The target is a CRM domain-containing protein from Bacillales.

Target sequence: MLTGPQKRFLRKEAHGLQPIFQVGKGGVNPNMVSQISDALLARELLKVSVLQNCEVPKEEVAEMLSERTGSELVQLIGRTIILYKESHKNKQIELP

Starting antibody Fv, numbered sequentially along each chain: VH: QITLKESGPTLVKPTQTLTLTCTVSGFFGDIKDVHWIRQPPGKALEWLGVIDEDDTKNYNAAFMSRLTITKDNSKNQVVLTMNNMDPVDTATYYCARSSLFTNALLYWGQGTLVTVSS VL: DIQMTQSPSSLSASVGDRVTITCKASQDIYDELAWYQQKPGKAPKLLIYDATQRLTGVPDRFSGSGYGTDFTFTISSLQPEDIATYFCQQAFSFPLTFGQGTKLEIK

The predicted pose of the binder on its target:
């Protein structure tokens, strides 16, 4: 689990990012998990939005994505999920 | 989806050891952060401690000398042990789970009233 | 330990009124504050986390604001079912600590 300082640092780093994935009516599926995992390997830090038509509570979507991608859940704000995973292949972010 | 339920004795005599079990369901993998909290009748909540996914424990210093939290992932159970009970320890005891992103307590058990008296 | 000072300790209001409860932390907790509702004989129910974020299923009339040390919880239009005790909790550091609560009654 990230420390408080690490979470605050990542939230600041994420400020200008736009969501690159959307979770809609179908919820979280294996293909989406695979795509998010690949994006985390390339970017380390990304945003996912939970669309209004998603029947799964946003808090559950956030935990499902974190668990299934093996990523850290940095923040859930509004309906936007921020995920972090260190990439040894494409390391870009140095945590405090 | 995630549920927690406390079980154990409701009456304990002074000096005895209290053992409460929290059974957790509706989650993937190992048990995540589970906290123990108590509420004396008519009073504020008191945080007792937490055990995380990695078995790291944090205890409230006020209870640390008498308090043990353990877990058994194979049974989906988190166990609170509190030694040397006193009538002032009479309270409703809750287990609760925080989320993966905040120490706010999203999921609560129903609570169990433990009375400490002769 | 971080102390949470909550006010008022009790209040009475009419259905439809705007209700405001405040919580002050003894040190900077950024936005790491939660608000709970507790009805007699029941476990607390989380309403708001990270000072402003409403949990799914919580009605829009419940809101939170603040950052740092000063936080506010608001019920925009009080409903009969809102009779409860409300309290804050800092989620910033262990030990987690709670306000003593505000008992809300309806006239």
């Amino acid at each position: 689990m990230l420390t408080g300082p690490q979470k605050r640092f990542l939230r600041k780093e994420a400020h200008g990012l736009q969501p690159i994935f959307q979770v809609g009516k179908g919820g979280v599926n294996p293909n989406m998990v695979s795509q998010i995992s690949d994006a985390l390997l390339a970017r380390e830090l990304l945003k996912v939005s939970v669309l209004q038509n998603c029947e799964v509570p946003k808090e559950e979507v956030a935990e499902m994505l974190s668990e299934r991608t093996g990523s850290e859940l940095v923040q859930l704000i509004g309906r936007t999920i921020i995920l972090y995973k260190e990439s040894h292949k494409n390391k870009q972010i140095e945590l405090p | 989806q995630i549920t927690l339920k406390e079980s154990g004795p409701t009456l304990v005599k002074p000096t005895q050891t209290l053992t409460l079990t929290c059974t957790v369901s509706g989650f993937f993998g190992d048990i995540k952060d589970v906290h123990w909290i108590r509420q004396p009748p008519g009073k504020a909540l008191e945080w007792l401690g937490v055990i995380d996914e990695d078995d790291t424990k944090n205890y409230n210093a006020a209870f640390m000398s008498r308090l043990t939290i353990t877990k058994d992932n194979s049974k989906n159970q988190v166990v609170l042990t509190m030694n040397n009970m006193d009538p002032v320890d009479t309270a409703t005891y809750y287990c609760a789970r925080s989320s993966l992103f905040t120490n706010a307590l999203l999921y609560w058990g129903q609570g169990t009233l433990v009375t400490v008296s002769s | 330990d971080i102390q949470m000072t909550q006010s008022p300790s009790s209040l009475s209001a009419s259905v439809g009124d705007r209700v405001t409860i405040t919580c002050k932390a003894s040190q900077d907790i950024y936005d790491e504050l939660a608000w709970y509702q507790q009805k007699p004989g029941k476990a607390p129910k989380l309403l708001i986390y990270d000072a402003t974020q409403r949990l799914t299923g919580v009605p829009d009339r419940f809101s939170g604001s603040g950052y740092g040390t000063d936080f506010t919880f608001t019920i925009s239009s009080l409903q009969p079912e809102d009779i409860a005790t409300y309290f804050c909790q800092q989620a910033f550091s262990f030990p987690l600590t709670f306000g003593q609560g505000t008992k809300l009654e309806i006239k």

Every structure and outcome here is a computed view of the interface, and none was measured in a lab.

In the starting design, our first template, light-chain Y30 in CDR-L1 rests against target R8. Is Y30F predicted to let the binder engage the target more strongly?

Prediction: No, about as strongly. F30 lies against R8 too, and heavy-chain F28 picks up a contact with target M64. The tyrosine hydroxyl seems dispensable. The template keeps Y30.

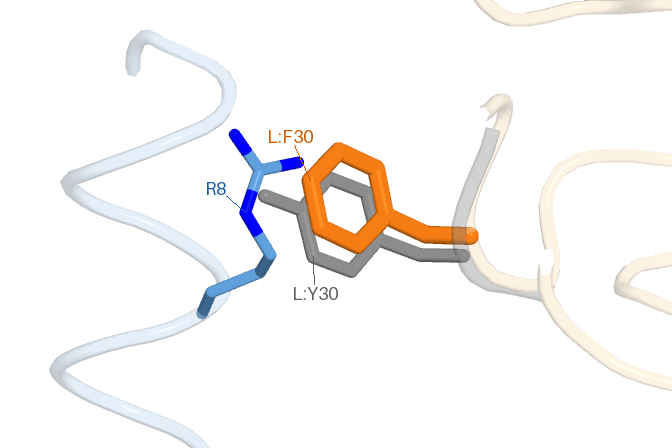
Light-chain Y30F beside target R8, with the old side chain gray, the new one orange and the target blue. Throughout, dashed lines are the polar contacts of just the one model drawn; a bond that most other predictions lack is treated as absent in the text.

Light-chain D50 in CDR-L2 only grazes target R11. After D50I, is the binder expected to bind more or less avidly?

Prediction: Less avidly, it seems. I50 just brushes target Q75. Light-chain Y49 gains a hydrogen bond to target E59, while the backbone of heavy-chain L100 loses one to target E63. An acid may suit the neighborhood of R11 better than a hydrophobic group, even without close contact. D50 stays.

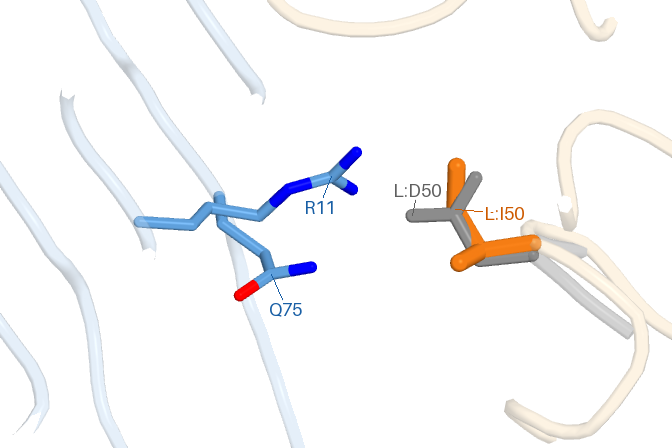
Light-chain D50I with target R11 and Q75.

Light-chain Q53 in CDR-L2 sits against target I77 and hydrogen-bonds to the backbone of target G78. In which direction does Q53Y push modelled binding?

Prediction: Downward. Y53 still meets I77, but the bond to G78 goes, as does the one between heavy-chain L100 and target E63. New contacts from other binder residues to target Q75 and L76 do not compensate. The glutamine amide probably reaches the target backbone in a way the rigid ring cannot. The template is unchanged.

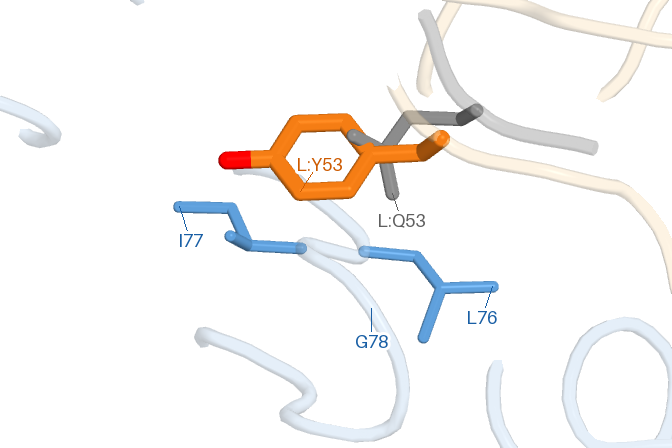
Light-chain Q53Y with target L76, I77 and G78.

Light-chain Y49, a framework residue, lightly touches target K58, E59 and L76. Does Y49R cost us anything in predicted binding?

Prediction: No cost; binding holds. R49 hydrogen-bonds to target Q75 and the L76 backbone and leans on L76, while heavy-chain W-free CDR-H3 adds a contact between F101 and Q75. Hydrogen bonds from heavy-chain L100 to target E63 and from light-chain T56 to target K58 disappear, so gains and losses may cancel. The template retains Y49.

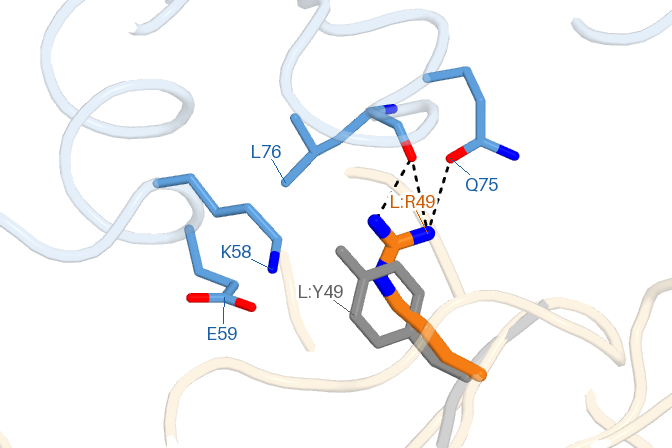
Light-chain Y49R with target K58, E59, Q75 and L76.

The next design returns to light-chain Q53, the partner of target I77 and G78. In your view, is Q53V predicted to make the binder stick better?

Prediction: No, it makes binding far worse. The complex cannot be modelled with confidence, so there are no reliable new contacts to describe. Valine is short and, like tyrosine, lacks the amide, which fits the idea that the bond to G78 matters. Q53 stays.

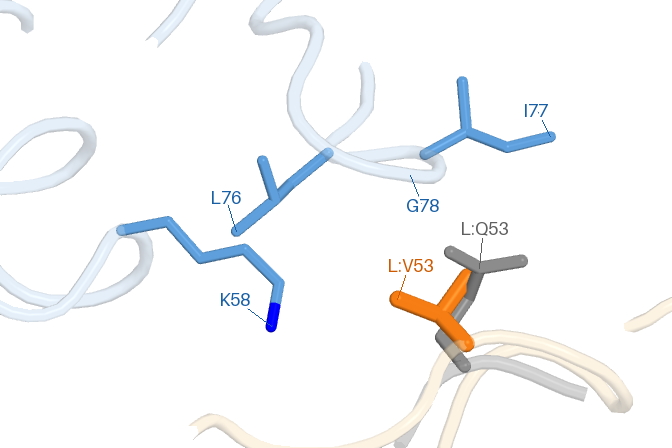
Light-chain Q53V with target K58, L76, I77 and G78.

Heavy-chain K32 in CDR-H1 lies along E67, on a target helix, and forms a salt bridge with it. Is K32H expected to let the binder engage the target more strongly?

Prediction: No, far less strongly. H32 hardly reaches E67. Histidine is shorter than lysine and mostly uncharged at neutral pH, which likely explains the missing salt bridge. The template keeps K32.

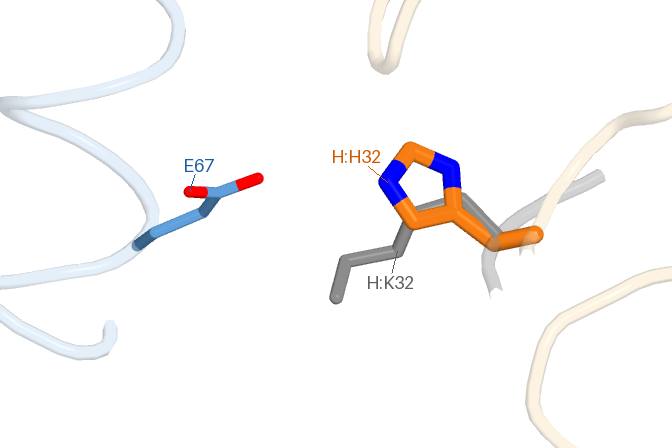
Heavy-chain K32H with target E67.

Light-chain Y49 makes only glancing contact with target K58, E59 and L76. After Y49A, does the modelled binder bind more or less avidly?

Prediction: Less avidly, it seems. A49 has no consistent contact with the target, and light-chain T56 loses its hydrogen bond to target K58. That bond also vanishes with arginine at no cost, so the likelier cause is lost bulk: either large side chain may fill space or support the neighboring loop. Y49 remains.

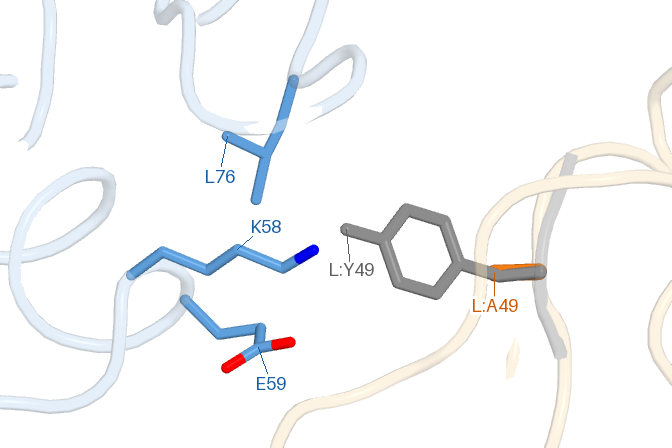
Light-chain Y49A with target K58, E59 and L76.

Heavy-chain F101 in CDR-H3 nestles against target strand residues L73 and L76, and its backbone hydrogen-bonds to target K7. In which direction does F101W push predicted binding?

Prediction: Upward. W101 keeps those interactions and also presses against target E59, E63 and Q75. The larger indole ring appears to fill the space between helix and strand more completely. This design becomes the template.

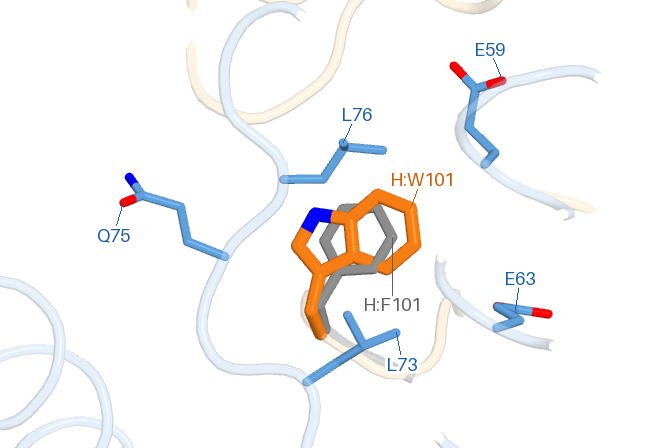
Heavy-chain F101W with target E59, E63, L73, Q75 and L76.

Light-chain F94 in CDR-L3 has no lasting contact with the target. Does F94Y cost us anything in computed binding?

Prediction: No cost; binding holds about level. Y94 also finds no regular partner on the target, so the added hydroxyl presumably has little to act on. The edit is not carried forward.

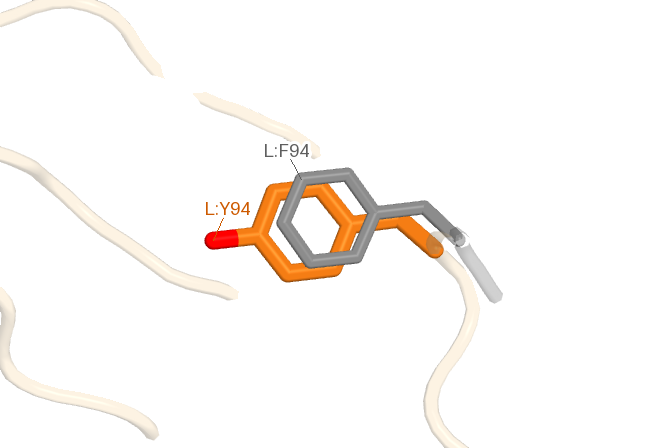
Light-chain F94Y, with no target residue near enough to draw.

Light-chain L55 in CDR-L2 rests on target E59. I would appreciate your view on this design: is L55R expected to make the binder stick better?

Prediction: Yes, it improves binding. R55 itself only skims E59, but heavy-chain L106 and light-chain Y49 now close against that glutamate, and Y49 hydrogen-bonds to it. The benefit may come from these neighbors, together with a positive charge near an acidic helix. R55 joins the template.

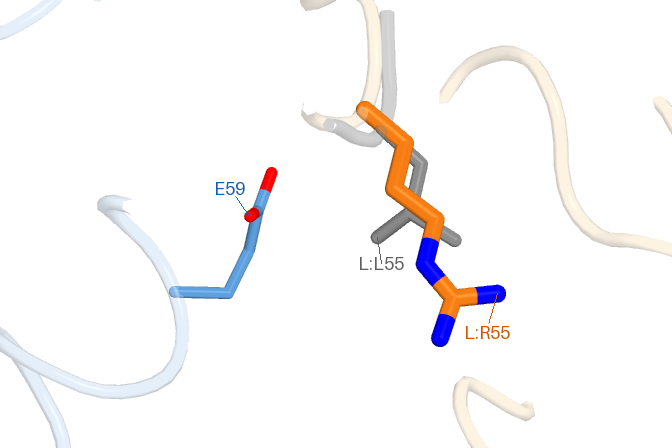
Light-chain L55R with target E59.

Light-chain F92 in CDR-L3 makes slight contact with R8, on a target helix. Is F92E predicted to let the binder engage the target more strongly?

Prediction: Yes, more strongly. E92 forms a salt bridge with R8, while light-chain E32 gives up its own bridge to that arginine. Position 92 may offer a better approach to R8, and an acid probably suits this basic patch better than a little-used aromatic ring. The template takes on E92.

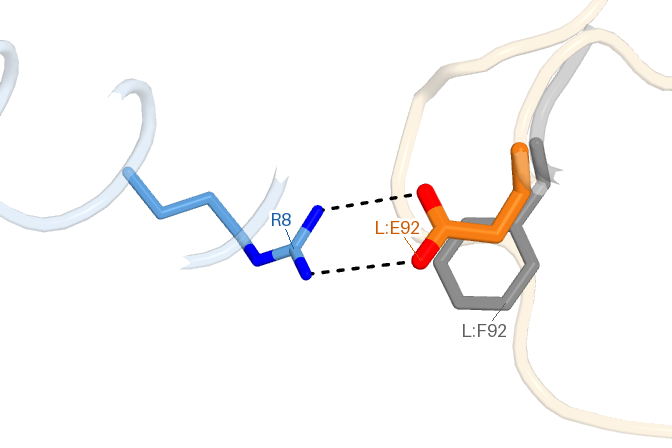
Light-chain F92E with target R8.

Heavy-chain D33 in CDR-H1 just brushes target M1. After D33N, is the binder expected to bind more or less avidly?

Prediction: More avidly, it seems. N33 makes no persistent target contact, but salt bridges appear between heavy-chain R97 and target E67, and between light-chain E32 and target R11. The effect looks indirect: removing a negative charge may leave R97 freer to pair with the acidic helix. This design is the new template.

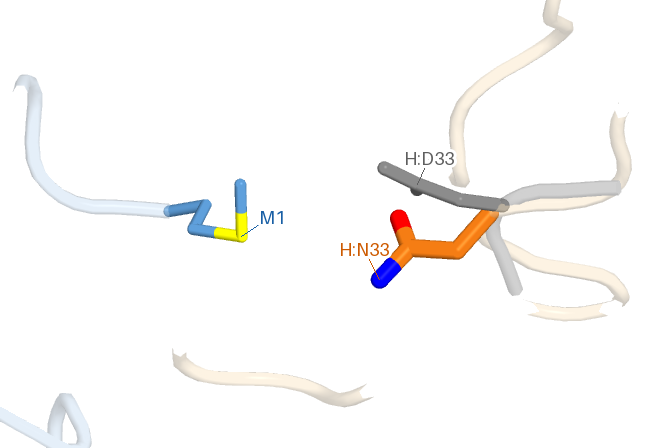
Heavy-chain D33N with target M1.

Heavy-chain L100 in CDR-H3 lies against target E63 and E67, with a hydrogen bond from its backbone to E63. In which direction does L100N push modelled binding?

Prediction: Sharply downward. N100 trades those contacts for a hydrogen bond to target S66. Heavy-chain L106 gains contact with target E59, but heavy-chain W101 parts from E63, and the salt bridges that came with D33N are lost. Leucine probably fits the nonpolar stems of the glutamates and helps seat the loop. L100 stays.

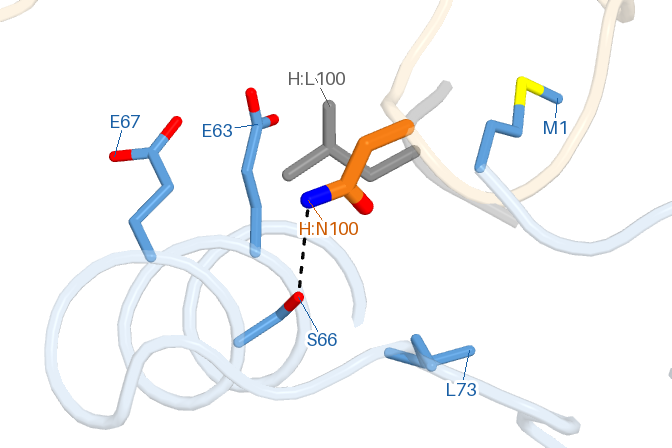
Heavy-chain L100N with target M1, E63, S66, E67 and L73.

Heavy-chain F28 in CDR-H1 leans on target E67 and R68. Does F28Y cost us anything in predicted binding?

Prediction: No cost; binding holds. Y28 touches the same residues, suggesting that the ring matters and the hydroxyl adds little. The bridge from light-chain E32 to target R11 drops out without an evident penalty. The template keeps F28.

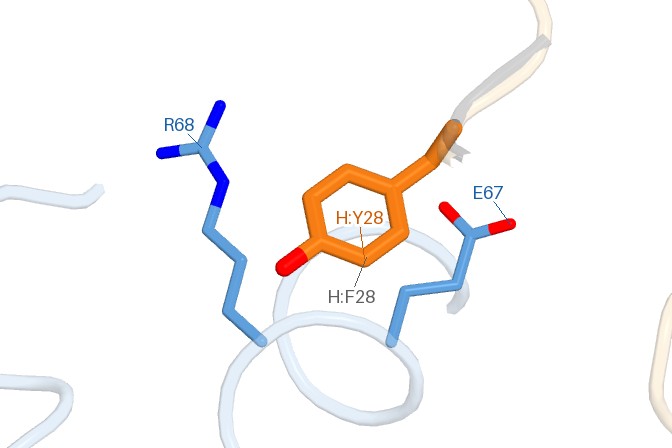
Heavy-chain F28Y with target E67 and R68.

Light-chain E92 holds a salt bridge with target R8. What is your view: is E92D predicted to make the binder stick better?

Prediction: No, binding stays roughly where it was. The shorter D92 scarcely reaches R8, and light-chain E32 loses its bridge to target R11. Negative charge near this patch may therefore count for more than a particular salt bridge. E92 remains in the template.

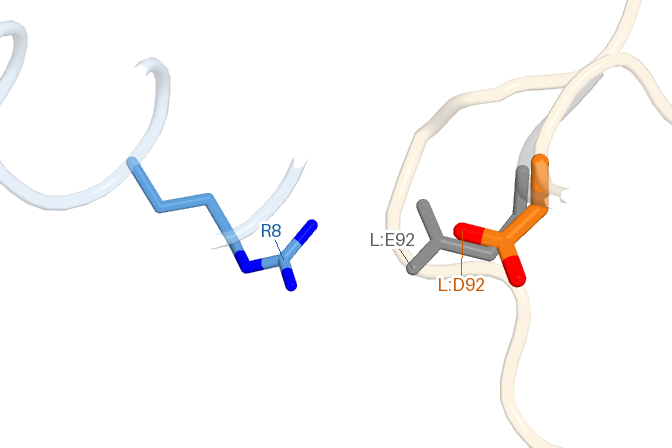
Light-chain E92D with target R8.

Heavy-chain L100 contacts target E63 and E67 and bonds to E63 through its backbone. Is L100W expected to let the binder engage the target more strongly?

Prediction: No, far less strongly. W100 instead hydrogen-bonds to target S66 and lies against target L73. Heavy-chain F28 and W101 gain contacts with target M64 and A62, respectively, but target E67 loses its bridge to heavy-chain R97 and sits near the like charge of heavy-chain E53. Since both asparagine and tryptophan abandon leucine's contacts, shape seems to matter here as well as hydrophobicity. The template is unchanged.

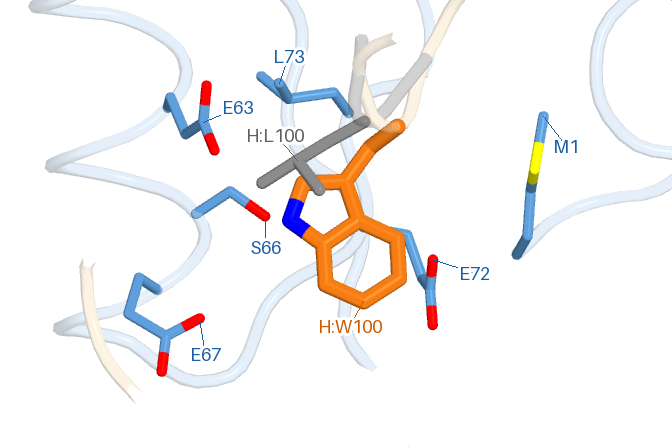
Heavy-chain L100W with target M1, E63, S66, E67, E72 and L73.

Heavy-chain S99 in CDR-H3 lightly touches target M1 and E63. After S99K, does the modelled binder bind more or less avidly?

Prediction: Much less avidly, it seems. K99 forms a salt bridge with E63, but heavy-chain W101 no longer rests against that residue. The long lysine may crowd the loop or draw E63 away from the indole, at a price the new bridge cannot repay. S99 stays.

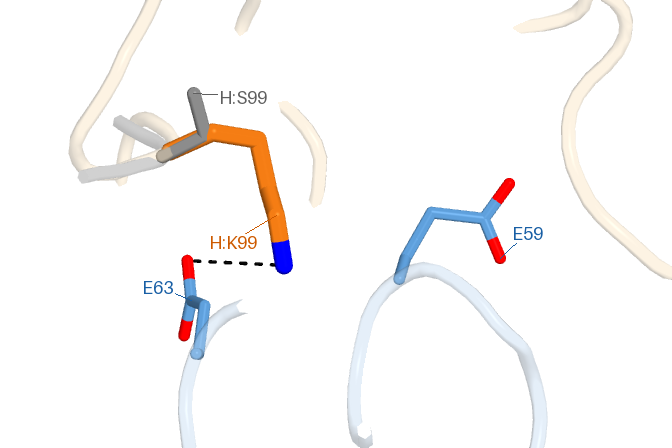
Heavy-chain S99K with target E59 and E63.

The best design overall carries heavy-chain D33N and F101W with light-chain L55R and F92E. It is predicted to bind far better than the start, and its interface is modelled with confidence.

Its sequence: VH: QITLKESGPTLVKPTQTLTLTCTVSGFFGDIKNVHWIRQPPGKALEWLGVIDEDDTKNYNAAFMSRLTITKDNSKNQVVLTMNNMDPVDTATYYCARSSLWTNALLYWGQGTLVTVSS VL: DIQMTQSPSSLSASVGDRVTITCKASQDIYDELAWYQQKPGKAPKLLIYDATQRRTGVPDRFSGSGYGTDFTFTISSLQPEDIATYFCQQAESFPLTFGQGTKLEIK

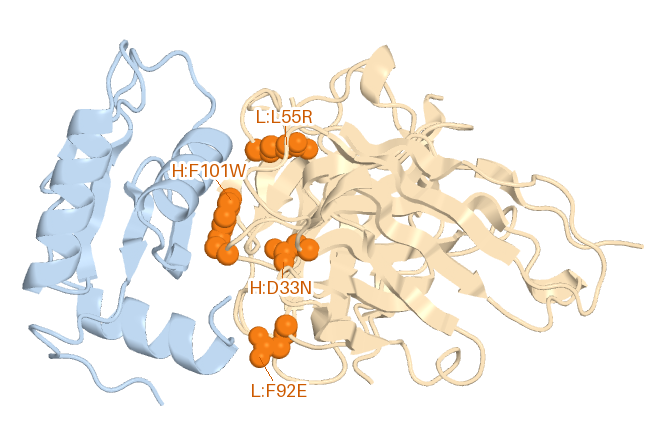
The whole final complex, with the target pale blue, the binder pale orange and the side chains that differ from the start as orange spheres.

What, then, does this target want from a binder?

The predictions favor a closely fitted CDR-H3, with heavy-chain W101 spanning target E59, E63, L73 and L76, leucine at position 100, and serine over lysine at 99. Around it they favor matched charges. Heavy-chain K32 and R97 pair with target E67, R97 also with E63, and a neutral amide is preferred to an acid at heavy-chain 33. Light-chain D31, E32 and E92 meet the basic patch of target K7, R8 and R11, with either acid serving at 92.

Elsewhere on the light chain, the predictions favor Q53 for its bond to the target G78 backbone, aspartate over isoleucine at 50, a large side chain at 49 and arginine at 55, while R54 and T56 hydrogen-bond to target K58 and E59. Phenylalanine and tyrosine do about equally well at heavy-chain 28 and light-chain 30 and 94.

The edits to avoid, by these predictions, remove the charge of heavy-chain K32 or the amide of light-chain Q53, shrink light-chain Y49, or disturb the fit of CDR-H3 against target E63, even when they bring a new hydrogen bond or salt bridge.